Side-chain recognition between a nanobody and a bacterial methyltransferase

A surface that mixes hydrocarbon, charged side chains and exposed peptide groups poses a difficult problem for a binder. Covering the nonpolar parts is rewarding, but every polar group buried along with them loses water and needs a new partner. The surface considered here belongs to a bacterial methylated-DNA--protein-cysteine methyltransferase, and the binder is a nanobody (VHH). All structures and binding outcomes below come from computational prediction, and none from an assay.

Target sequence: MKNIKGISFLYNKEIGYLEIIEEKDGISEISFLGNIDIETRKNLYNIFNESPLTKKCSQQLEEYFNGKKKEFNIKLDIKGTEFQKQCWKTLTKVPYGETISYSDEAKMIGNDKAVRAVGSANGKNCIPIIIPCHRIISKDGKLGGYSGGEGGNKGIEIKKYLLELEKKFK

Starting nanobody: EVQLVESGGGLVQTGGSLRLSCTASGSIISDMVSGWYRQVPGTQYELVAGIDDEGATQYEDSVKGRFTISRDNAKNTLYLQMNSLKPEDTGMYYCAGIAAPGKPESWGQGTQVTVSS

Computed backbone of the complex, before any changes:
């Protein structure tokens, strides 16, 4: 946990708590914690406080969940391989309320044979929602996985919620 | 999977001392943000002492100067040295921690501390 500049929490009644982390160059992580004992977690983090940037990010995420924000303006600290960063940069080009396939993303990065590698890179996205990996679905319309792997029931439910939210406010 | 196992509780007279131990597996204790909680049955959990991954400590006001949190990295163990114990220190003591951002809290099963007058 070294190099953490700030931590914020945001509650959403459909998905529970989000944990928002700032590191050296910006927001580095958004994590879906679910319905945790938030006071216990805050007490263990007692020396880490909100920062101006994590507060700004939390406010933009809250506006996003209320349908009032479709694009984010927040500095990111993105960590990964050059291939992973390329995949995540391409994800930011997918418009709010729209989806593309994993093969479409592979084509957009210039390697139409890298579909499995693209899927793996998307599963390692540390900054979900802002880097919109929920907007990538299988060509047959199936959701696939979300937040750390295929078939995760809680992750799939979050992805479904985000897609439905964006469809509602498109 | 992170597991935390407490030991060292027991019955002690007022003014006595105890040392609680919490041995971690599945994570390195010095990489965790961790601490000791206590509960009298029917009450809320109270953070007694905490230590972060950089070694910074915090204490609940009623235990400052009497309790000391520490760790032994070679044994992967968190400690709570409790001196000058009082009857109000009686309760179930739990070790808890977070191994990394985004991970769930890990809790031990608890160890009972009873301070007799």
């Amino acid at each position: 946990m070294k190099n953490i500049k700030g931590i914020s929490f945001l509650y959403n009644k459909e998905i529970g708590y989000l944990e928002i982390i700032e590191e050296k160059d910006g927001i580095s992580e958004i994590s879906f914690l679910g319905n945790i004992d938030i006071e216990t977690r805050k007490n263990l983090y007692n020396i880490f406080n909100e920062s101006p940037l994590t507060k700004k990010c939390s406010q933009q995420l809250e506006e996003y969940f209320n349908g009032k924000k479709k694009e984010f303006n927040i500095k990111l600290d993105i960590k990964g391989t050059e291939f992973q960063k390329q995949c995540w940069k391409t994800l930011t080009k997918v418009p709010y309320g729209e989806t593309i396939s994993y093969s479409d993303e592979a084509k957009m990065i210039g390697n139409d044979k890298a579909v499995r590698a693209v899927g793996s890179a998307n599963g390692k996205n540390c900054i979900p929602i802002i880097i919109p990996c929920h907007r990538i679905i299988s060509k047959d319309g199936k959701l696939g996985g979300y937040s750390g792997g295929e078939g995760g029931n809680k992750g799939i439910e979050i992805k479904k919620y985000l897609l439905e939210l964006e469809k509602k406010f498109k | 999977e992170v597991q935390l196992v407490e030991s060292g509780g027991g019955l002690v007279q007022t003014g006595g001392s105890l040392r609680l131990s919490c041995t971690a597996s599945g994570s390195i204790i010095s990489d965790m943000v961790s601490g000791w909680y206590r509960q009298v049955p029917g009450t809320q959990y109270e953070l007694v002492a905490g230590i972060d991954d950089e070694g910074a400590t915090q204490y609940e006001d009623s235990v400052k100067g009497r309790f000391t949190i520490s760790r032994d990295n070679a044994k992967n163990t968190l400690y709570l040295q409790m001196n000058s114990l009082k009857p109000e220190d009686t309760g179930m003591y739990y070790c808890a921690g977070i191994a990394a951002p985004g991970k769930p809290e890990s809790w031990g099963q608890g160890t009972q501390v009873t301070v007799s007058s």

Residues are numbered sequentially along each chain, not by an antibody scheme. The site comprises a helical stretch of the target (T40, R41, N43, L44, Y45), the loop after it (N46, I47, F48), the start of the chain (M1, K2) and nearby strand residues (E19, I21).

In the starting model, the nanobody's Y37, L47 and W107 in the framework, V33 in CDR1 and I98 in CDR3 lie against the helix, with V33 and I98 also reaching target M1. CDR2 meets the following loop and the start of the chain, while the tip of CDR3 reaches the strand residues. Each variant is built on the running best, initially this design, and compared with it. Mutations always refer to the nanobody.

1. G102→Q is predicted to bind more weakly. G102, in CDR3, makes a backbone hydrogen bond to target E19, whereas the glutamine variant has no reliable docking arrangement. Glycine can adopt backbone angles that are costly for other residues, so a side chain here may disturb the turn that presents this bond. The starting design is retained.

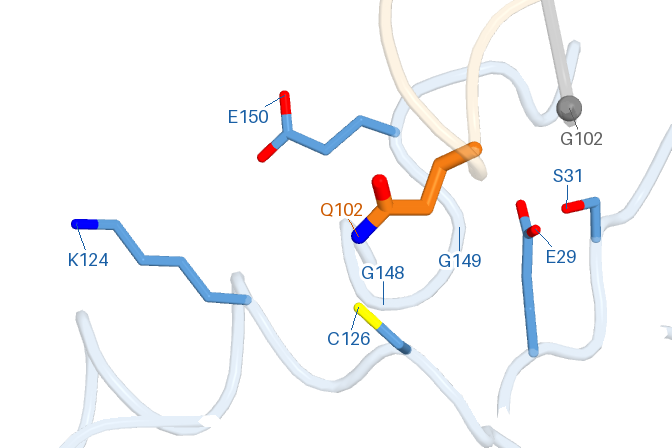
G102→Q, with the old side chain in gray, the new one in orange and target residues, including E29, S31, K124 and C126, in blue. Throughout, dashed lines are the polar contacts of just the one model drawn; the description keeps to bonds found in a majority of the models.

2. G35→V lowers the predicted affinity. G35, in CDR1, only grazes target L44, and with valine the model cannot place the nanobody with confidence. Although valine and leucine are chemically compatible, a branched side chain may not fit where the helix approaches so closely. The mutation is dropped.

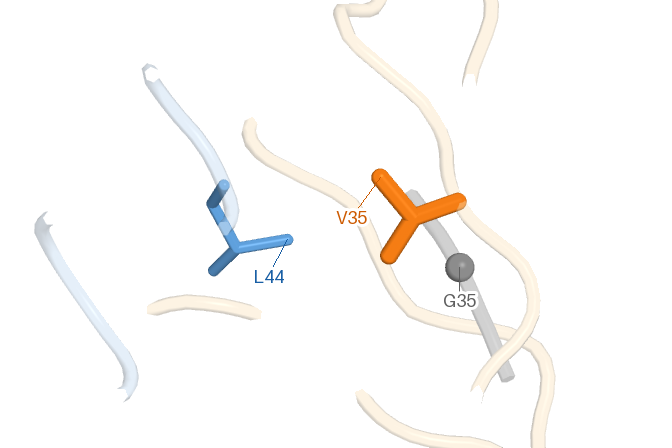
G35→V beside target L44.

3. G97→R underperforms in silico. This CDR3 glycine also makes only glancing contact with target L44, and the arginine variant yields no dependable pose. A long, charged side chain is plausibly both too large and too polar for a place beside the leucine. Glycine stays.

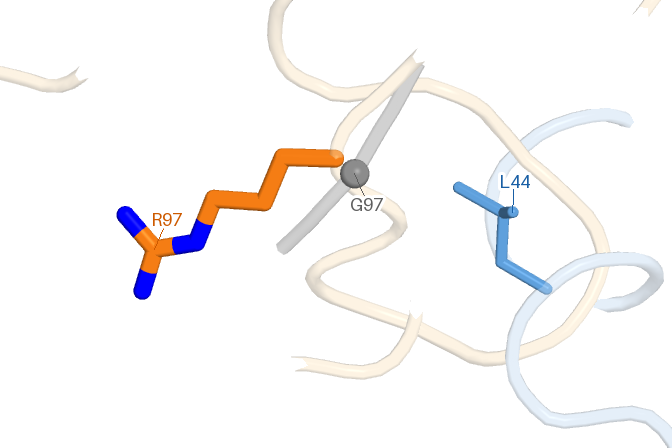
G97→R near target L44, with the variant superimposed on the earlier design's pose.

4. With V33→I/G102→R, predicted binding is weaker. V33 originally packs against target M1, L44 and Y45, and G102 bonds through its backbone to E19, but neither replacement can be assigned trustworthy contacts. The result agrees with the sensitivity of position 102 in variant 1, though the extra carbon of isoleucine could also contribute. Neither mutation is kept.

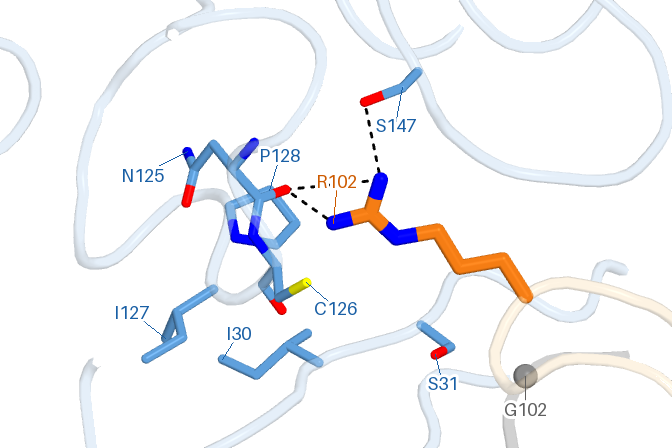
G102→R, with target residues including S31, N125, C126 and S147.

5. P101→L is computed to be unfavorable. The CDR3 proline rests on target M1 and I21, while the leucine variant lacks a well-defined binding mode. Leucine preserves the nonpolar character but gives up the ring that restrains the backbone, which suggests that shape or loop rigidity matters here. Proline is retained.

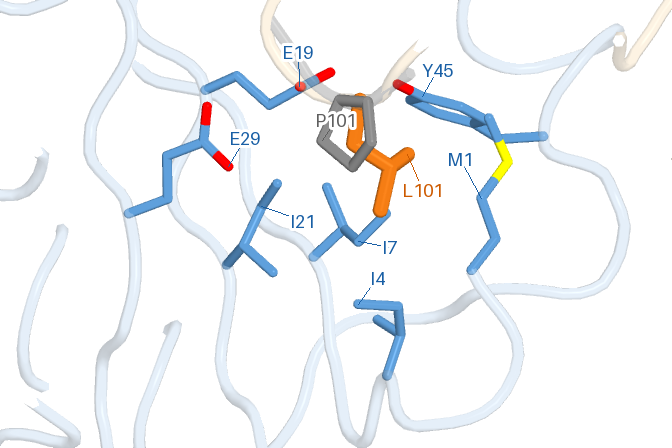
P101→L among target residues including M1, E19, I21 and Y45.

6. For G97→Q, predicted affinity is lower. The light contact between glycine and target L44 again gives way to an uncertain pose. Glutamine is neutral, so positive charge cannot be the whole explanation for variant 3. Bulk or polarity, which both replacements bring, is the likelier cause. The running best is unchanged.

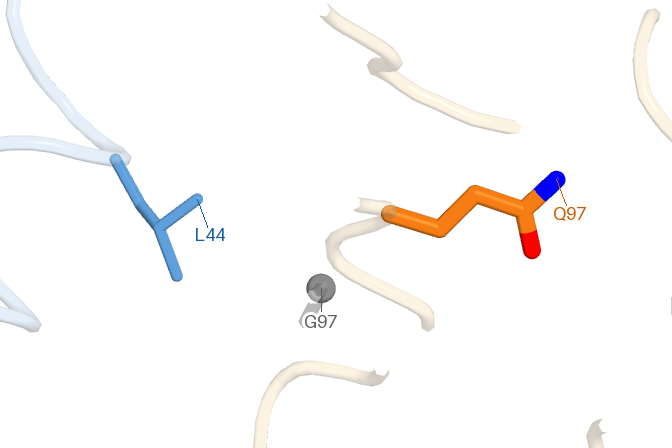
G97→Q next to target L44.

7. E105→K gives weaker predicted binding. In the starting design, this CDR3 glutamate forms a salt bridge with target R41, and after the charge reversal no convincing complex emerges. Lysine would bring a positive charge close to the arginine, so repulsion is a reasonable inference. The mutation is not carried forward.

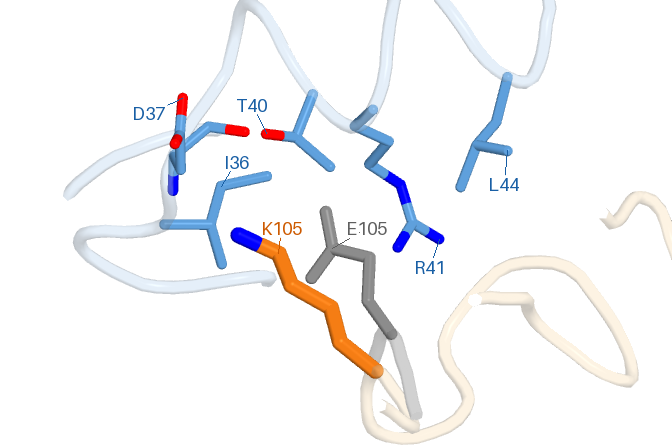
E105→K overlaid on the earlier design's pose, near target D37, T40, R41 and L44.

8. The pair S34→G/E105→H underperforms in silico. Before mutation, S34 in CDR1 brushes target L44 and E105 pairs with R41. Afterward, the placement of the nanobody is uncertain. Histidine may fit poorly beside the arginine, or glycine may loosen the nanobody's backbone, and this variant cannot separate the two effects. Both are discarded.

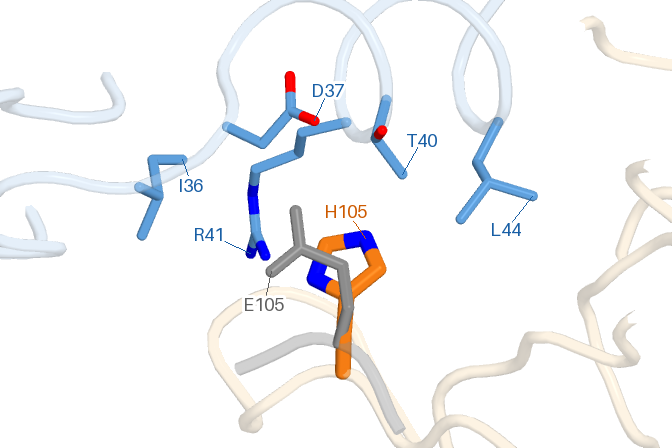
E105→H overlaid on the earlier design's pose, near target D37, T40, R41 and L44.

9. K103→E is predicted to bind more tightly. Both lysine and glutamate at this CDR3 position make a backbone hydrogen bond to target R41. Elsewhere, the nanobody's Y37 gains a hydrogen bond to the backbone of L44 but stops packing on T40, V33 leaves L44, and D53 loses its bond to the backbone of M1. These exchanges do not clearly explain the gain. No new salt bridge appears, but a negative charge near R41 is probably more comfortable than a positive one. This variant becomes the running best.

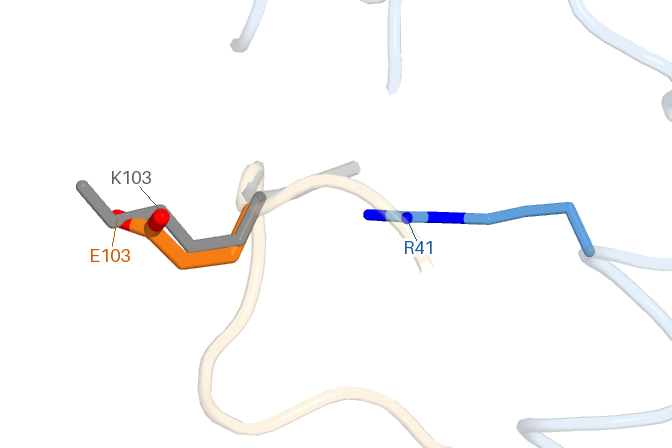
K103→E beside target R41.

10. D52→L/T57→F raises the predicted affinity. In CDR2, D52 packs only against target I47, whereas leucine spreads across M1, K2, I47 and F48. These residues offer a largely nonpolar surface, including the methylene chain of the lysine, which leucine can cover without burying a carboxylate. Position 57 has no persistent target contact before or after, and the nanobody's Y37 loses its recent bond to L44. The contacts point toward leucine, but the mutations are not tested separately. Both are carried forward.

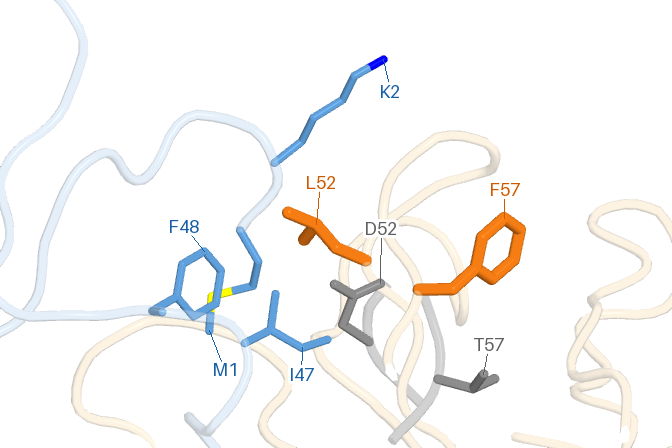
D52→L/T57→F, with target M1, K2, I47 and F48.

11. E105→V outperforms the running best in silico. By this stage E105 packs against target R41 and L44 without its original salt bridge, and valine instead packs against T40 and L44. In CDR2, D53 gains packing and a salt bridge with target K2, and Q58 makes a hydrogen bond to the backbone of N43. Taken with the lysine and histidine variants, this suggests that position 105 suits a compact nonpolar group and need not be acidic, at least once E103 is present. Valine is adopted.

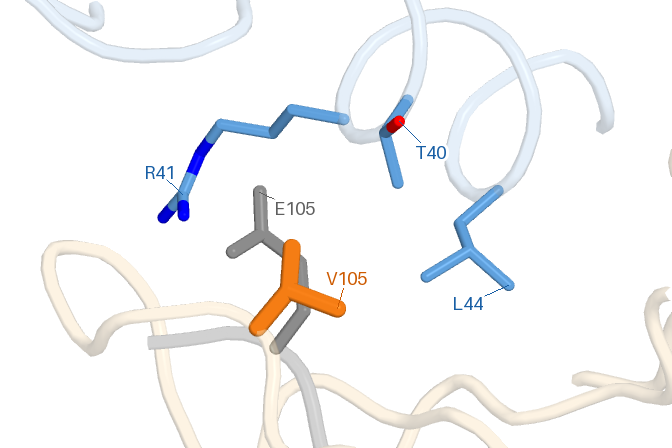
E105→V against target T40, R41 and L44.

12. With V33→G, predicted binding is much weaker. In the running best, V33 packs against target M1 and Y45, and without its side chain the model finds no secure pose. Glycine probably leaves a gap over this nonpolar patch and may also make CDR1 more flexible. Valine stays.

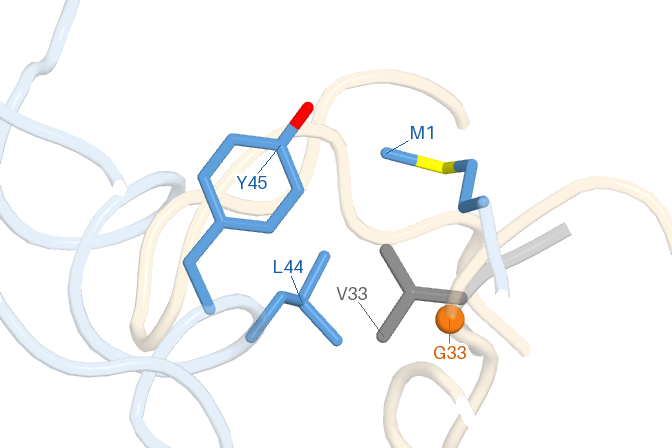
V33→G superimposed on the earlier design's pose, with target M1, L44 and Y45.

13. G50→N is computed to be favorable. G50, in CDR2, scarcely reaches target I47. Asparagine packs against that residue and forms hydrogen bonds to N46 and to the backbone of N43 and L44. The nanobody's Q58, in turn, gives up its bond to N43 and its packing on I47. The end of a helix exposes peptide groups that lack partners within the helix, and a short amide, able both to donate and to accept hydrogen bonds, appears well suited to them. This is the new running best.

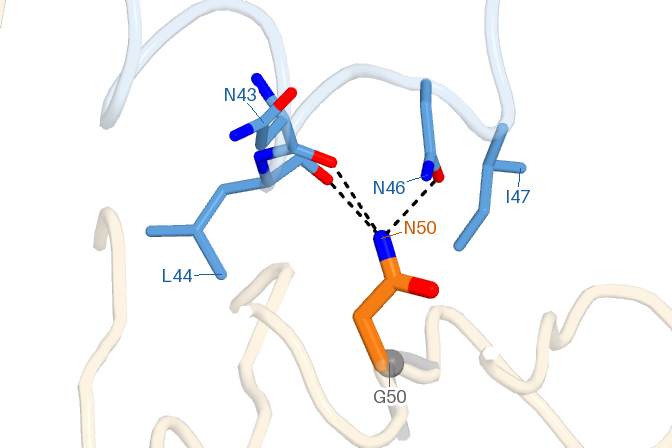
G50→N with target N43, L44, N46 and I47.

14. D53→E makes the predicted affinity much lower. Aspartate packs against target K2 and forms a salt bridge with it, while glutamate makes only marginal contact. The nanobody's N50 also loses its bond to N46 and its packing on I47, and new packing of Y37 on N43 and N50 on L44 does not compensate. Since the charge is unchanged, the extra methylene seems to misplace the carboxylate and unsettle neighboring contacts. Aspartate is retained.

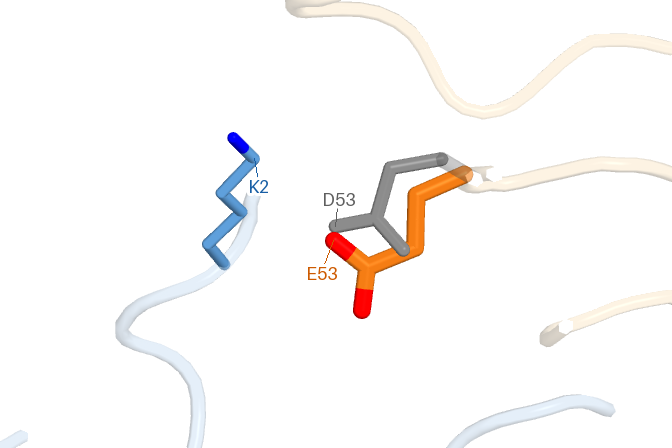
D53→E beside target K2.

15. L52→E is predicted to bind far more weakly. Leucine here covers target M1, K2 and F48, but glutamate packs only on I47, much as the original aspartate did. The nanobody's V33 regains L44, yet Y37 loses its bond to the backbone of T40, L47 leaves N43, and N50 loses its bond to N46. This single mutation supports the view that position 52 needs nonpolar surface, despite the lysine nearby. Leucine remains.

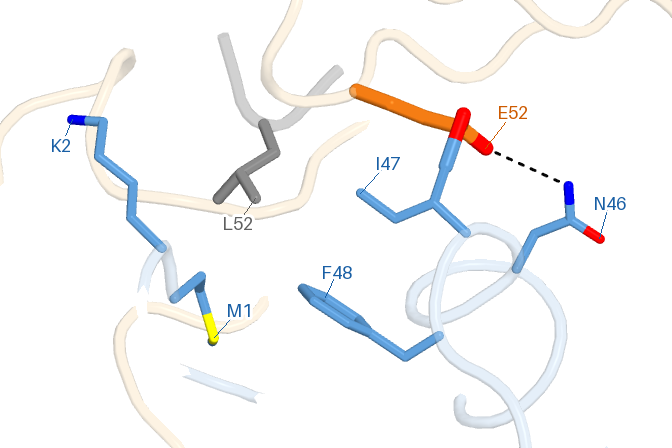
L52→E among target M1, K2, N46, I47 and F48.

16. D31→I/I51→V underperforms by a wide margin in silico. D31 in CDR1 and I51 in CDR2 lightly touch target M1 and I47, respectively, and neither replacement holds a steady contact. The nanobody's M32 now packs on I4 and Y45, and V33 on L44, but the contacts of Y37 with the T40 backbone, L47 with N43 and N50 with N46 are lost. Such small direct changes do not explain so large an effect. Altered loop conformations are possible, and neither mutation can be singled out. Both are dropped.

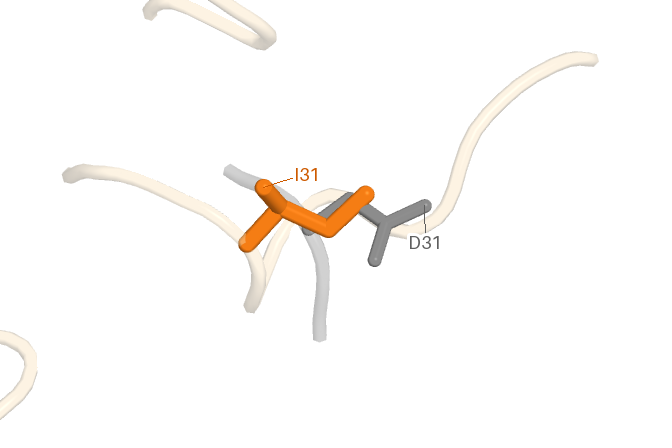
D31→I, with no target residue close enough to be drawn.

17. G97→A leaves the predicted affinity essentially unchanged. Alanine, like glycine, just grazes target L44. The nanobody's V33 gains packing on L44, while Y37 loses it and V105 loses packing on both T40 and L44. The position apparently has room for a methyl group, unlike the larger polar side chains tried earlier, but gains nothing from it. The running best stands.

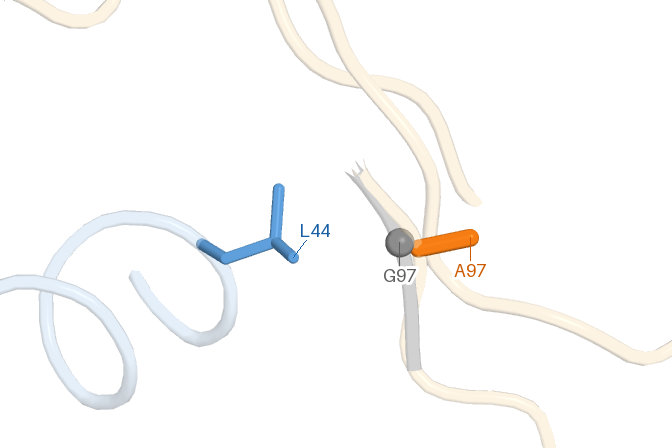
G97→A next to target L44.

The best design overall is variant 13, which carries G50→N/D52→L/T57→F/K103→E/E105→V. Its predicted binding is much stronger than that of the starting nanobody, and its interface is modelled with confidence.

Final nanobody: EVQLVESGGGLVQTGGSLRLSCTASGSIISDMVSGWYRQVPGTQYELVANILDEGAFQYEDSVKGRFTISRDNAKNTLYLQMNSLKPEDTGMYYCAGIAAPGEPVSWGQGTQVTVSS

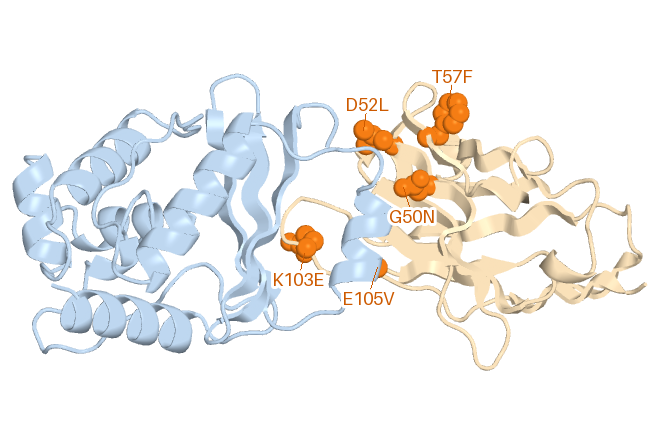
The final complex, with the target in pale blue, the nanobody in pale orange and side chains that differ from the start as orange spheres.

For this target, the predictions favor close-fitting nonpolar cover of the helix and the start of the chain. Nanobody V33 lies on target Y45, I98 spans M1, R41, L44 and Y45, and V105 covers T40, R41 and L44. Leucine at 52 suits the patch formed by M1, K2 and F48. Framework Y37, L47 and W107 support the helix contact, with Y37 also bonding to the backbone of T40, although none of these three, nor I98, is varied here.

The favored polar groups are precisely placed: asparagine at 50 for the end of the helix, aspartate at 53 for target K2, and glutamate at 103 near R41. Proline at 101 and glycine at 102 are worth preserving where CDR3 meets target M1, I21 and E19. F57 has no demonstrated role of its own.

The predictions argue against added bulk at 35 and 102, large polar side chains at 97, removal of the side chain at 33, an acid at 52, a longer acid at 53, and lysine at 103 or 105. Throughout, the size and reach of a side chain appear to matter as much as its chemical class.